# Fitting a helical minibinder to pullulanase

How can a small protein cover an oily patch that has charges all around it? This site on a pullulanase from Bacilli offers isoleucines and phenylalanines on strands and loops, mixed with arginines and acidic side chains. Covering nonpolar surface is usually favorable, but shutting a charge away from water is costly unless it finds a partner.

Target sequence: MNITQFSIEEILDPTKIIEGKRYEFLLDVEVDEEDELYSTAGLEIRVIVGVIDDIVRIVNYFIIDKANNEFLDFALEEDEEGMILAFCKEELSADSSETEAE

The starting binder has 71 residues and three helices: NSFIYKEALKIAKYFYNLMKEKKEKGELKEKYKNITEKEMENFKEMAYLTAIIAFRDNRPDMIDQLFKILQ

Structure prediction before any mutation:
Amino acid sequence: MNITQFSIEEILDPTKIIEGKRYEFLLDVEVDEEDELYSTAGLEIRVIVGVIDDIVRIVNYFIIDKANNEFLDFALEEDEEGMILAFCKEELSADSSETEAE
Amino acid sequence: NSFIYKEALKIAKYFYNLMKEKKEKGELKEKYKNITEKEMENFKEMAYLTAIIAFRDNRPDMIDQLFKILQ
């Protein structure tokens, strides 16, 4: 599994119902041809990430086959989720040159 | 735009109540049949966030994915 491109957008909640911050990561991903998730057009994984007191967690994710723009009903393996979580943590840290929530 | 967030809250409440009803009737999928109250609140939050994104990006198909959790 290889992240080829990504973007990050904060999900704003002006109602303040949600504690902490939430982000959407849009990941362009390639997998090996032997993988059940393999697509000739690649995959898009939309990841909702939550941050509360510097603890980062995956709220949910959606896997989309870019060949037909369909949502795939496969669960990521534990190591795949771990890699995505680590990627999201690192990218959020790189963005921390601004004021952090302390 | 306050309309998006009000509609997202309605969606979140709808899915929370539907999940709660299905739990009470024993109709949830096996992996959710012992779902805790905190986990249902997390589901409500997920539904809220999903609805916000769906409305902002004009992606109602993302809301459709929430129904699959309950089927």

Every structure and binding effect described here is computed, not measured. Each variant is built from and compared with the reference, the best design so far.

## Helix 2 and its surroundings

If the binder carried E45K/I52T/D61F, would it bind more strongly? Prediction: no, it would weaken greatly. In the reference, binder Glu45 packs against target Ile18 and forms salt bridges with Arg22 and Arg57. Binder Ile52 touches target Ile11, and binder Asp61, in helix 3, touches target Phe71. The variant has no reliable placement on the target. A lysine facing two arginines is a plausible cause, though the three mutations cannot be separated.

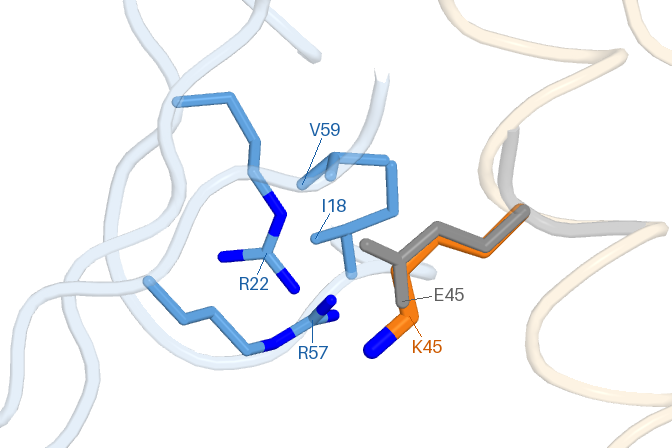
E45K, laid onto the reference pose near target Ile18, Arg22, Arg57 and Val59, with the old side chain gray, the new one orange and target residues blue. These views use one predicted model apiece and draw its polar contacts as dashes; the discussion ignores those that don't recur across predictions.

With M46H/L49Q/T50V, would the complex be more or less stable? Prediction: much less stable. Binder Met46 lies against target Val59 and Asn60, while binder Leu49 nestles among target Ile11, Ile18, Arg22 and Ile48. Binder Thr50 only grazes target Ile48 and Phe62. No convincing complex emerges, perhaps because glutamine brings a polar amide into a largely oily spot.

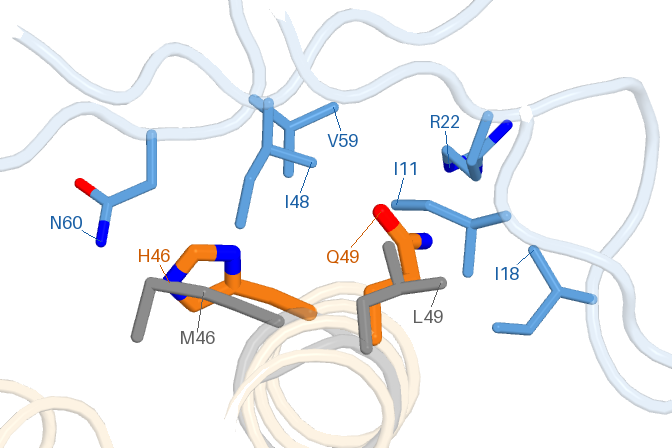
L49Q and M46H beside target Ile11, Ile18, Arg22, Ile48, Val59 and Asn60.

Does A51G improve binding? Prediction: no, it is roughly neutral. Position 51 of the binder makes no lasting target contact as either residue. Glycine generally destabilizes helices, but no clear cost appears here, and alanine stays.

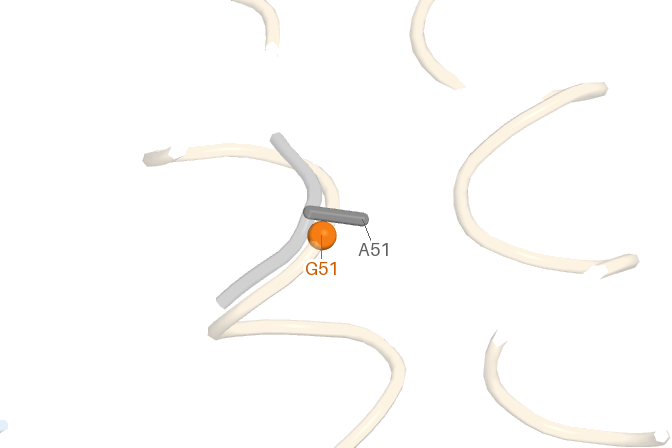
A51G, with no target residue close enough to draw.

## Side chains across the three helices

Is the binder improved by I52V/R59A/Q65V? Prediction: it appears not; binding worsens. Shortening binder Ile52 to valine leaves it just brushing target Ile11. Alanine at binder loop position 59 removes a positive charge near target Arg46, and binder Val65 packs on target Phe62 and Phe71 as glutamine did. Looser packing may outweigh any relief from repulsion.

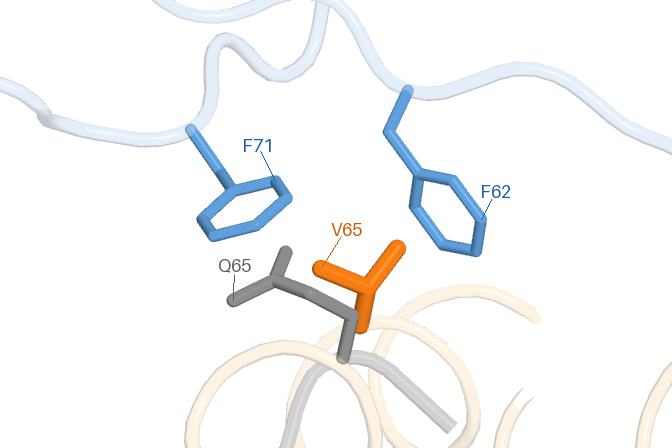
Q65V beside target Phe62 and Phe71.

Is binding gained or reduced with Y5N/L49I/D61E? Prediction: reduced. In helix 1, binder Asn5 keeps tyrosine's contact with target Pro14 and adds a hydrogen bond to the Leu12 backbone. Binder Glu61 still meets target Phe71, and binder Thr50 now packs on target Phe62. However, binder Ile49 misses target Ile18, which leucine reached. Isoleucine branches closer to the backbone, so shape may matter, though this variant does not isolate it.

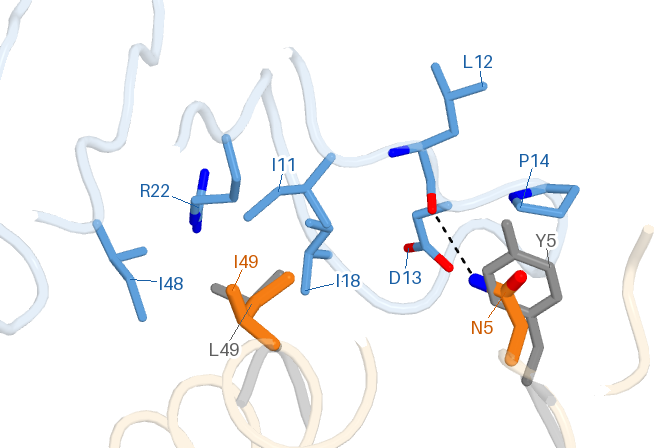
L49I and Y5N among target Ile11, Leu12, Asp13, Pro14, Ile18, Arg22 and Ile48.

Would M19L strengthen binding? Prediction: no, it would stay about the same. This exchange of nonpolar side chains in binder helix 1 makes no sustained contact with the target before or after, and it is not kept.

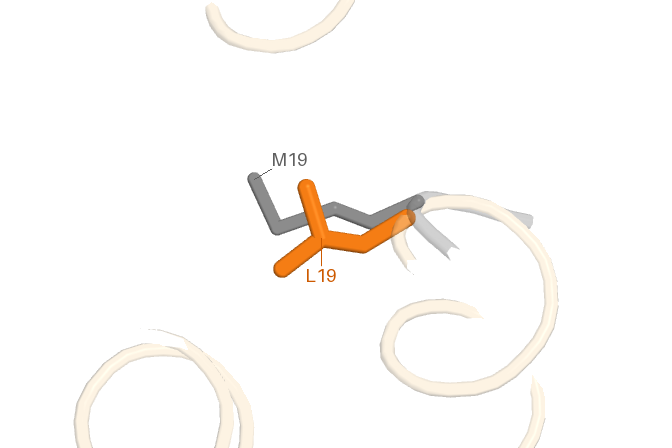
M19L, with no target residue near enough to show.

Would L9F/Y48F/T50S make the complex more or less stable? Prediction: far less stable. In the reference, binder Leu9 rests on target Ile17. Binder Tyr48 packs on target Asp13 and Ile18 and hydrogen-bonds to Asp13 and Thr15. Phenylalanine lacks the hydroxyl for such bonds, but added bulk at position 9 or the methyl lost from Thr50 could also contribute. The variant finds no dependable pose, so its contacts cannot settle the matter.

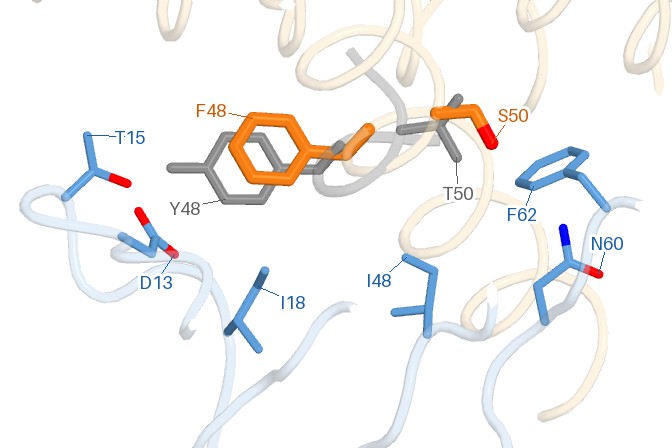
Y48F and T50S with target Asp13, Thr15, Ile18, Ile48, Asn60 and Phe62.

## The periphery

Does N1S/Y14K/N42Q improve binding? Prediction: yes. These binder positions, at the amino terminus and in helices 1 and 2, have no persistent target contact before or after. Elsewhere, binder Tyr5 gains a hydrogen bond to the target's Leu12 backbone, binder Thr50 packs on target Phe62, and binder Gln65 hydrogen-bonds to target Asp73. The effect seems indirect, perhaps a small shift in how the helices sit, and no single mutation can take the credit. All three enter the new reference.

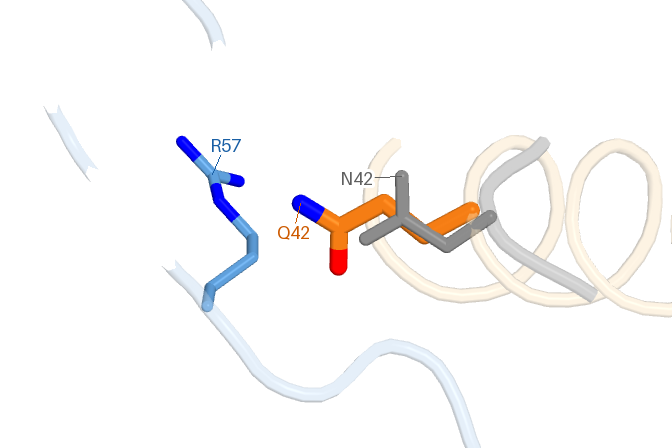
N42Q near target Arg57.

Is this binder improved by I69L? Prediction: it appears not; little changes. Neither isomer engages the target steadily from this position in binder helix 3, so isoleucine remains.

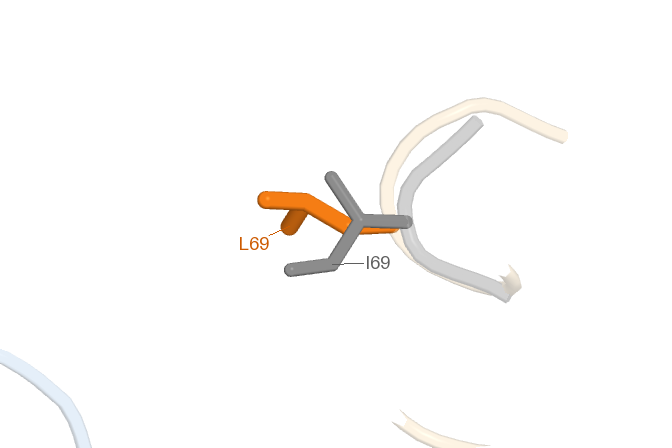
I69L, with no target residue within drawing range.

## Helix 3 and the charged borders

Is binding gained or reduced with L9A/P60F/Q65K? Prediction: sharply reduced. Binder Ala9 scarcely reaches target Ile17, where leucine packed, and binder position 60 stays off the target. Binder Lys65 keeps the contacts with target Phe62 and Phe71 and trades the hydrogen bond to Asp73 for a salt bridge. Binder Arg59 gains contacts with target Phe71 and the Asn69 backbone, while binder Met62 loses target Arg46. Lost packing, or a local change from removing proline, may outweigh the gains.

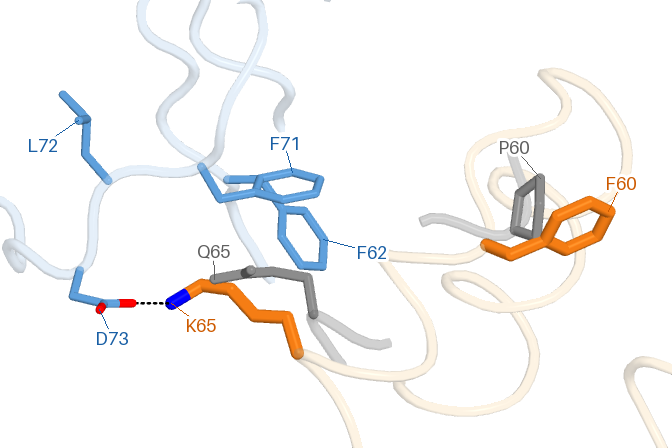
Q65K and P60F near target Phe62, Phe71, Leu72 and Asp73.

If the binder carried Q65R alone, would binding get stronger? Prediction: no, it would weaken instead. Binder Arg65 retains glutamine's packing on target Phe62 and Phe71, packs against and forms a salt bridge with Asp73, and hydrogen-bonds to the Leu72 backbone. These richer contacts do not explain the decline. Possibly, immobilizing a long charged side chain and stripping its water costs more than the pairing returns.

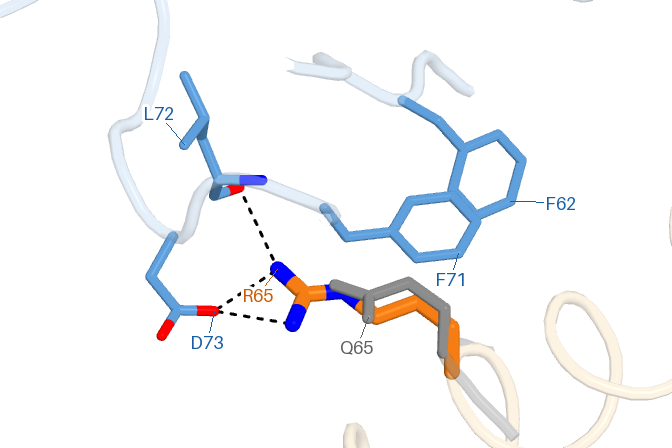
Q65R with target Phe62, Phe71, Leu72 and Asp73.

With E45D/I52M/R56N in helix 2, would the complex be more or less stable? Prediction: much less stable. In this reference, binder Glu45 meets target Ile18 and Arg22, and binder Ile52 packs on target Ile11. Binder Arg56 forms salt bridges with target Glu9 and Glu24, despite lying near Arg46. The variant has no credible docked position. Aspartate shortens the reach, methionine changes the shape and asparagine removes a charge, and any of these could contribute.

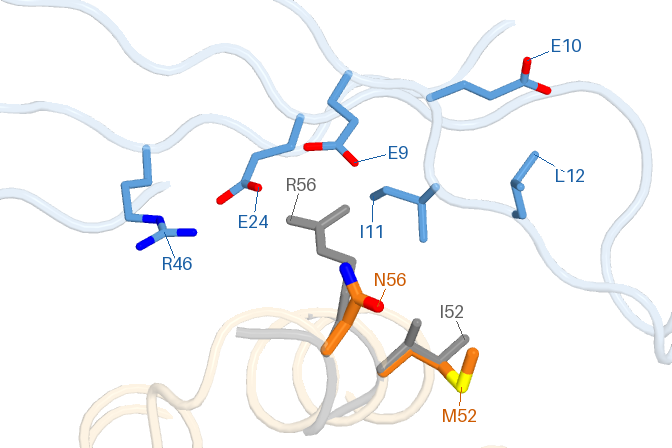
R56N and I52M, laid onto the reference pose near target Glu9, Glu10, Ile11, Leu12, Glu24 and Arg46.

Does Q65K by itself improve binding? Prediction: no, it makes binding worse. Like arginine, binder Lys65 keeps both target phenylalanines, pairs with Asp73 and bonds to the Leu72 backbone. Binder Arg59 gains a bond to the target's Asn69 backbone, but binder Met62 loses target Arg46. Both positive residues fare worse than glutamine, which suggests a preference for a neutral amide here. The decline is smaller than with L9A/P60F/Q65K, so the other two mutations probably added to that loss.

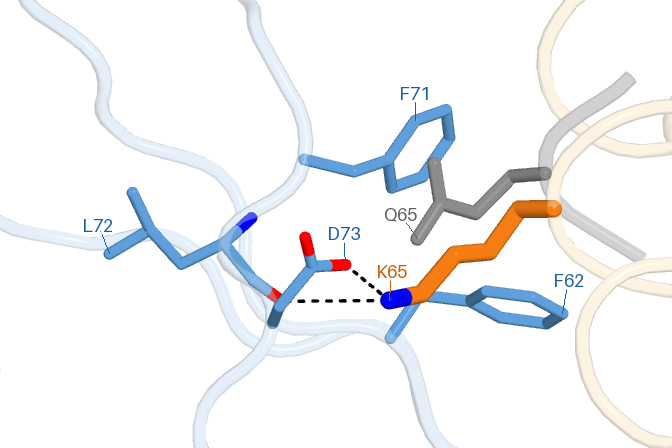
Q65K with target Phe62, Phe71, Leu72 and Asp73.

Is the binder improved by D61E? Prediction: it appears not; binding worsens. Binder Glu61 touches target Phe71 as aspartate does, but binder Met62 loses its packing on target Arg46, and binder Gln65 its hydrogen bond to target Asp73. One extra methylene may be enough to unsettle helix 3. This mutation could also account for some of the decline with Y5N/L49I/D61E.

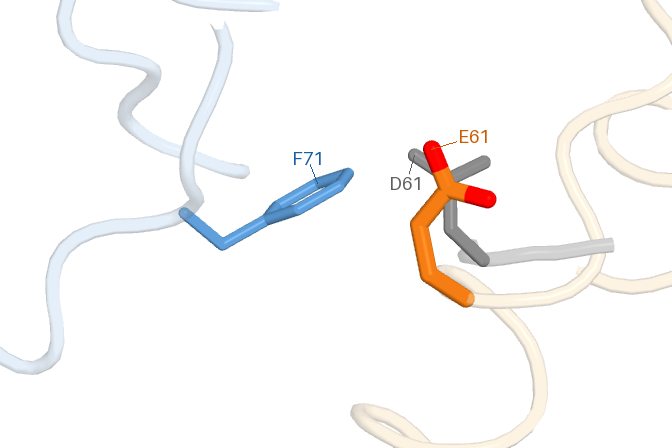
D61E beside target Phe71.

## The face of helix 2

Is binding gained or reduced with Y5W/L49N/D61R? Prediction: greatly reduced. In the reference, binder Tyr5 lies on target Pro14 and Thr15 and bonds to the Leu12 backbone. Binder Leu49 sits among the target's isoleucines, and binder Asp61 touches target Phe71. No trustworthy pose remains. This is the second large loss involving an amide at position 49, consistent with a need for nonpolar packing, although a larger ring at 5 and a reversed charge at 61 are suspects too.

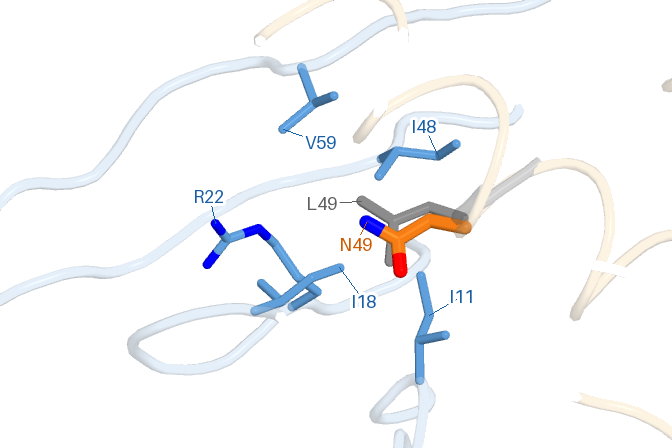
L49N, laid onto the reference pose among target Ile11, Ile18, Arg22, Ile48 and Val59.

If the binder carried Y48E, would its binding get stronger? Prediction: no, it would become much weaker. Binder Glu48 still touches target Ile18, but loses tyrosine's hydrogen bonds to Asp13 and Thr15 and puts a negative charge beside Asp13. Binder Tyr5 gains packing on target Leu12, evidently too little to compensate. This single mutation suggests that the spot suits a neutral hydrogen-bond donor on a ring.

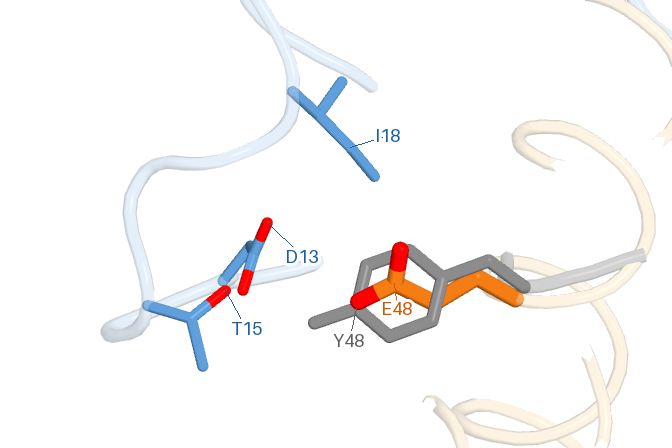
Y48E beside target Asp13, Thr15 and Ile18.

If M46A went into the binder, would the complex be more or less stable? Prediction: more stable. Binder Ala46 gives up methionine's contact with target Val59 and keeps the one with Asn60. The contacts alone do not explain the gain. A small residue that favors helices may let helix 2 settle more comfortably, which would also fit the poor result of the variant carrying bulky His46. The mutation is kept.

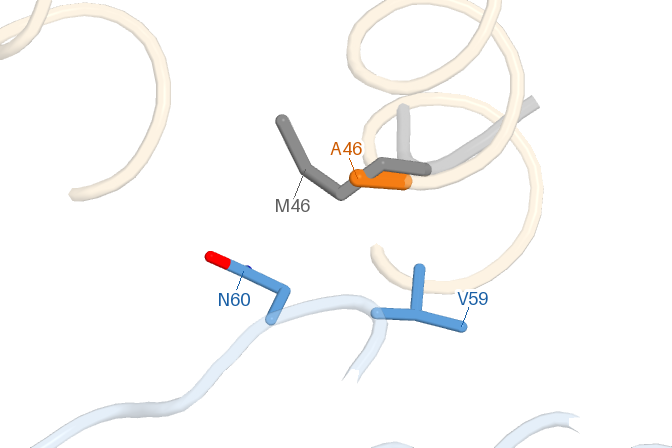
M46A beside target Val59 and Asn60.

## What this target wants

The best design carries N1S/Y14K/N42Q/M46A. It is predicted to bind far better than the starting design, with a confidently modelled interface.

Final sequence: SSFIYKEALKIAKKFYNLMKEKKEKGELKEKYKNITEKEMEQFKEAAYLTAIIAFRDNRPDMIDQLFKILQ

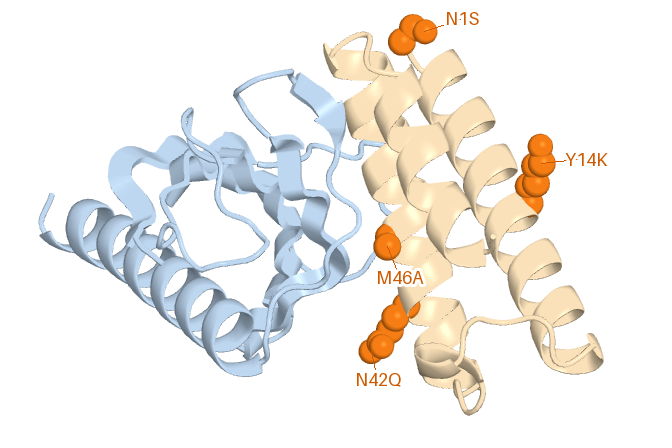
The final complex, with the target pale blue, the binder pale orange and side chains that differ from the start as orange spheres.

The predictions favor an interface carried by binder helix 2, with nonpolar Leu49 and Ile53 covering the target's isoleucines, a small alanine at 46, and Tyr48 bonding to target Asp13 and Thr15. Around this center, binder Glu45 pairs with target Arg22 and Arg57, binder Arg56 with target Glu9 and Glu24, and binder Asp57 with target Arg46. Single mutations support the choices at 46 and 48, while the others rest on contacts or combined mutations.

On one flank, binder Tyr5 and Leu9 cover the target loop around Pro14 and Ile17. On the other, the predictions favor a short Asp61, a nonpolar Met62 and a neutral Gln65 against the target's Phe62 and Phe71 patch.

They disfavor glutamate at binder positions 48 and 61 and a positive charge at 65, even one that forms a salt bridge. Less certainly, they argue against polar residues at 49 and against shortening or reversing the charge at 45.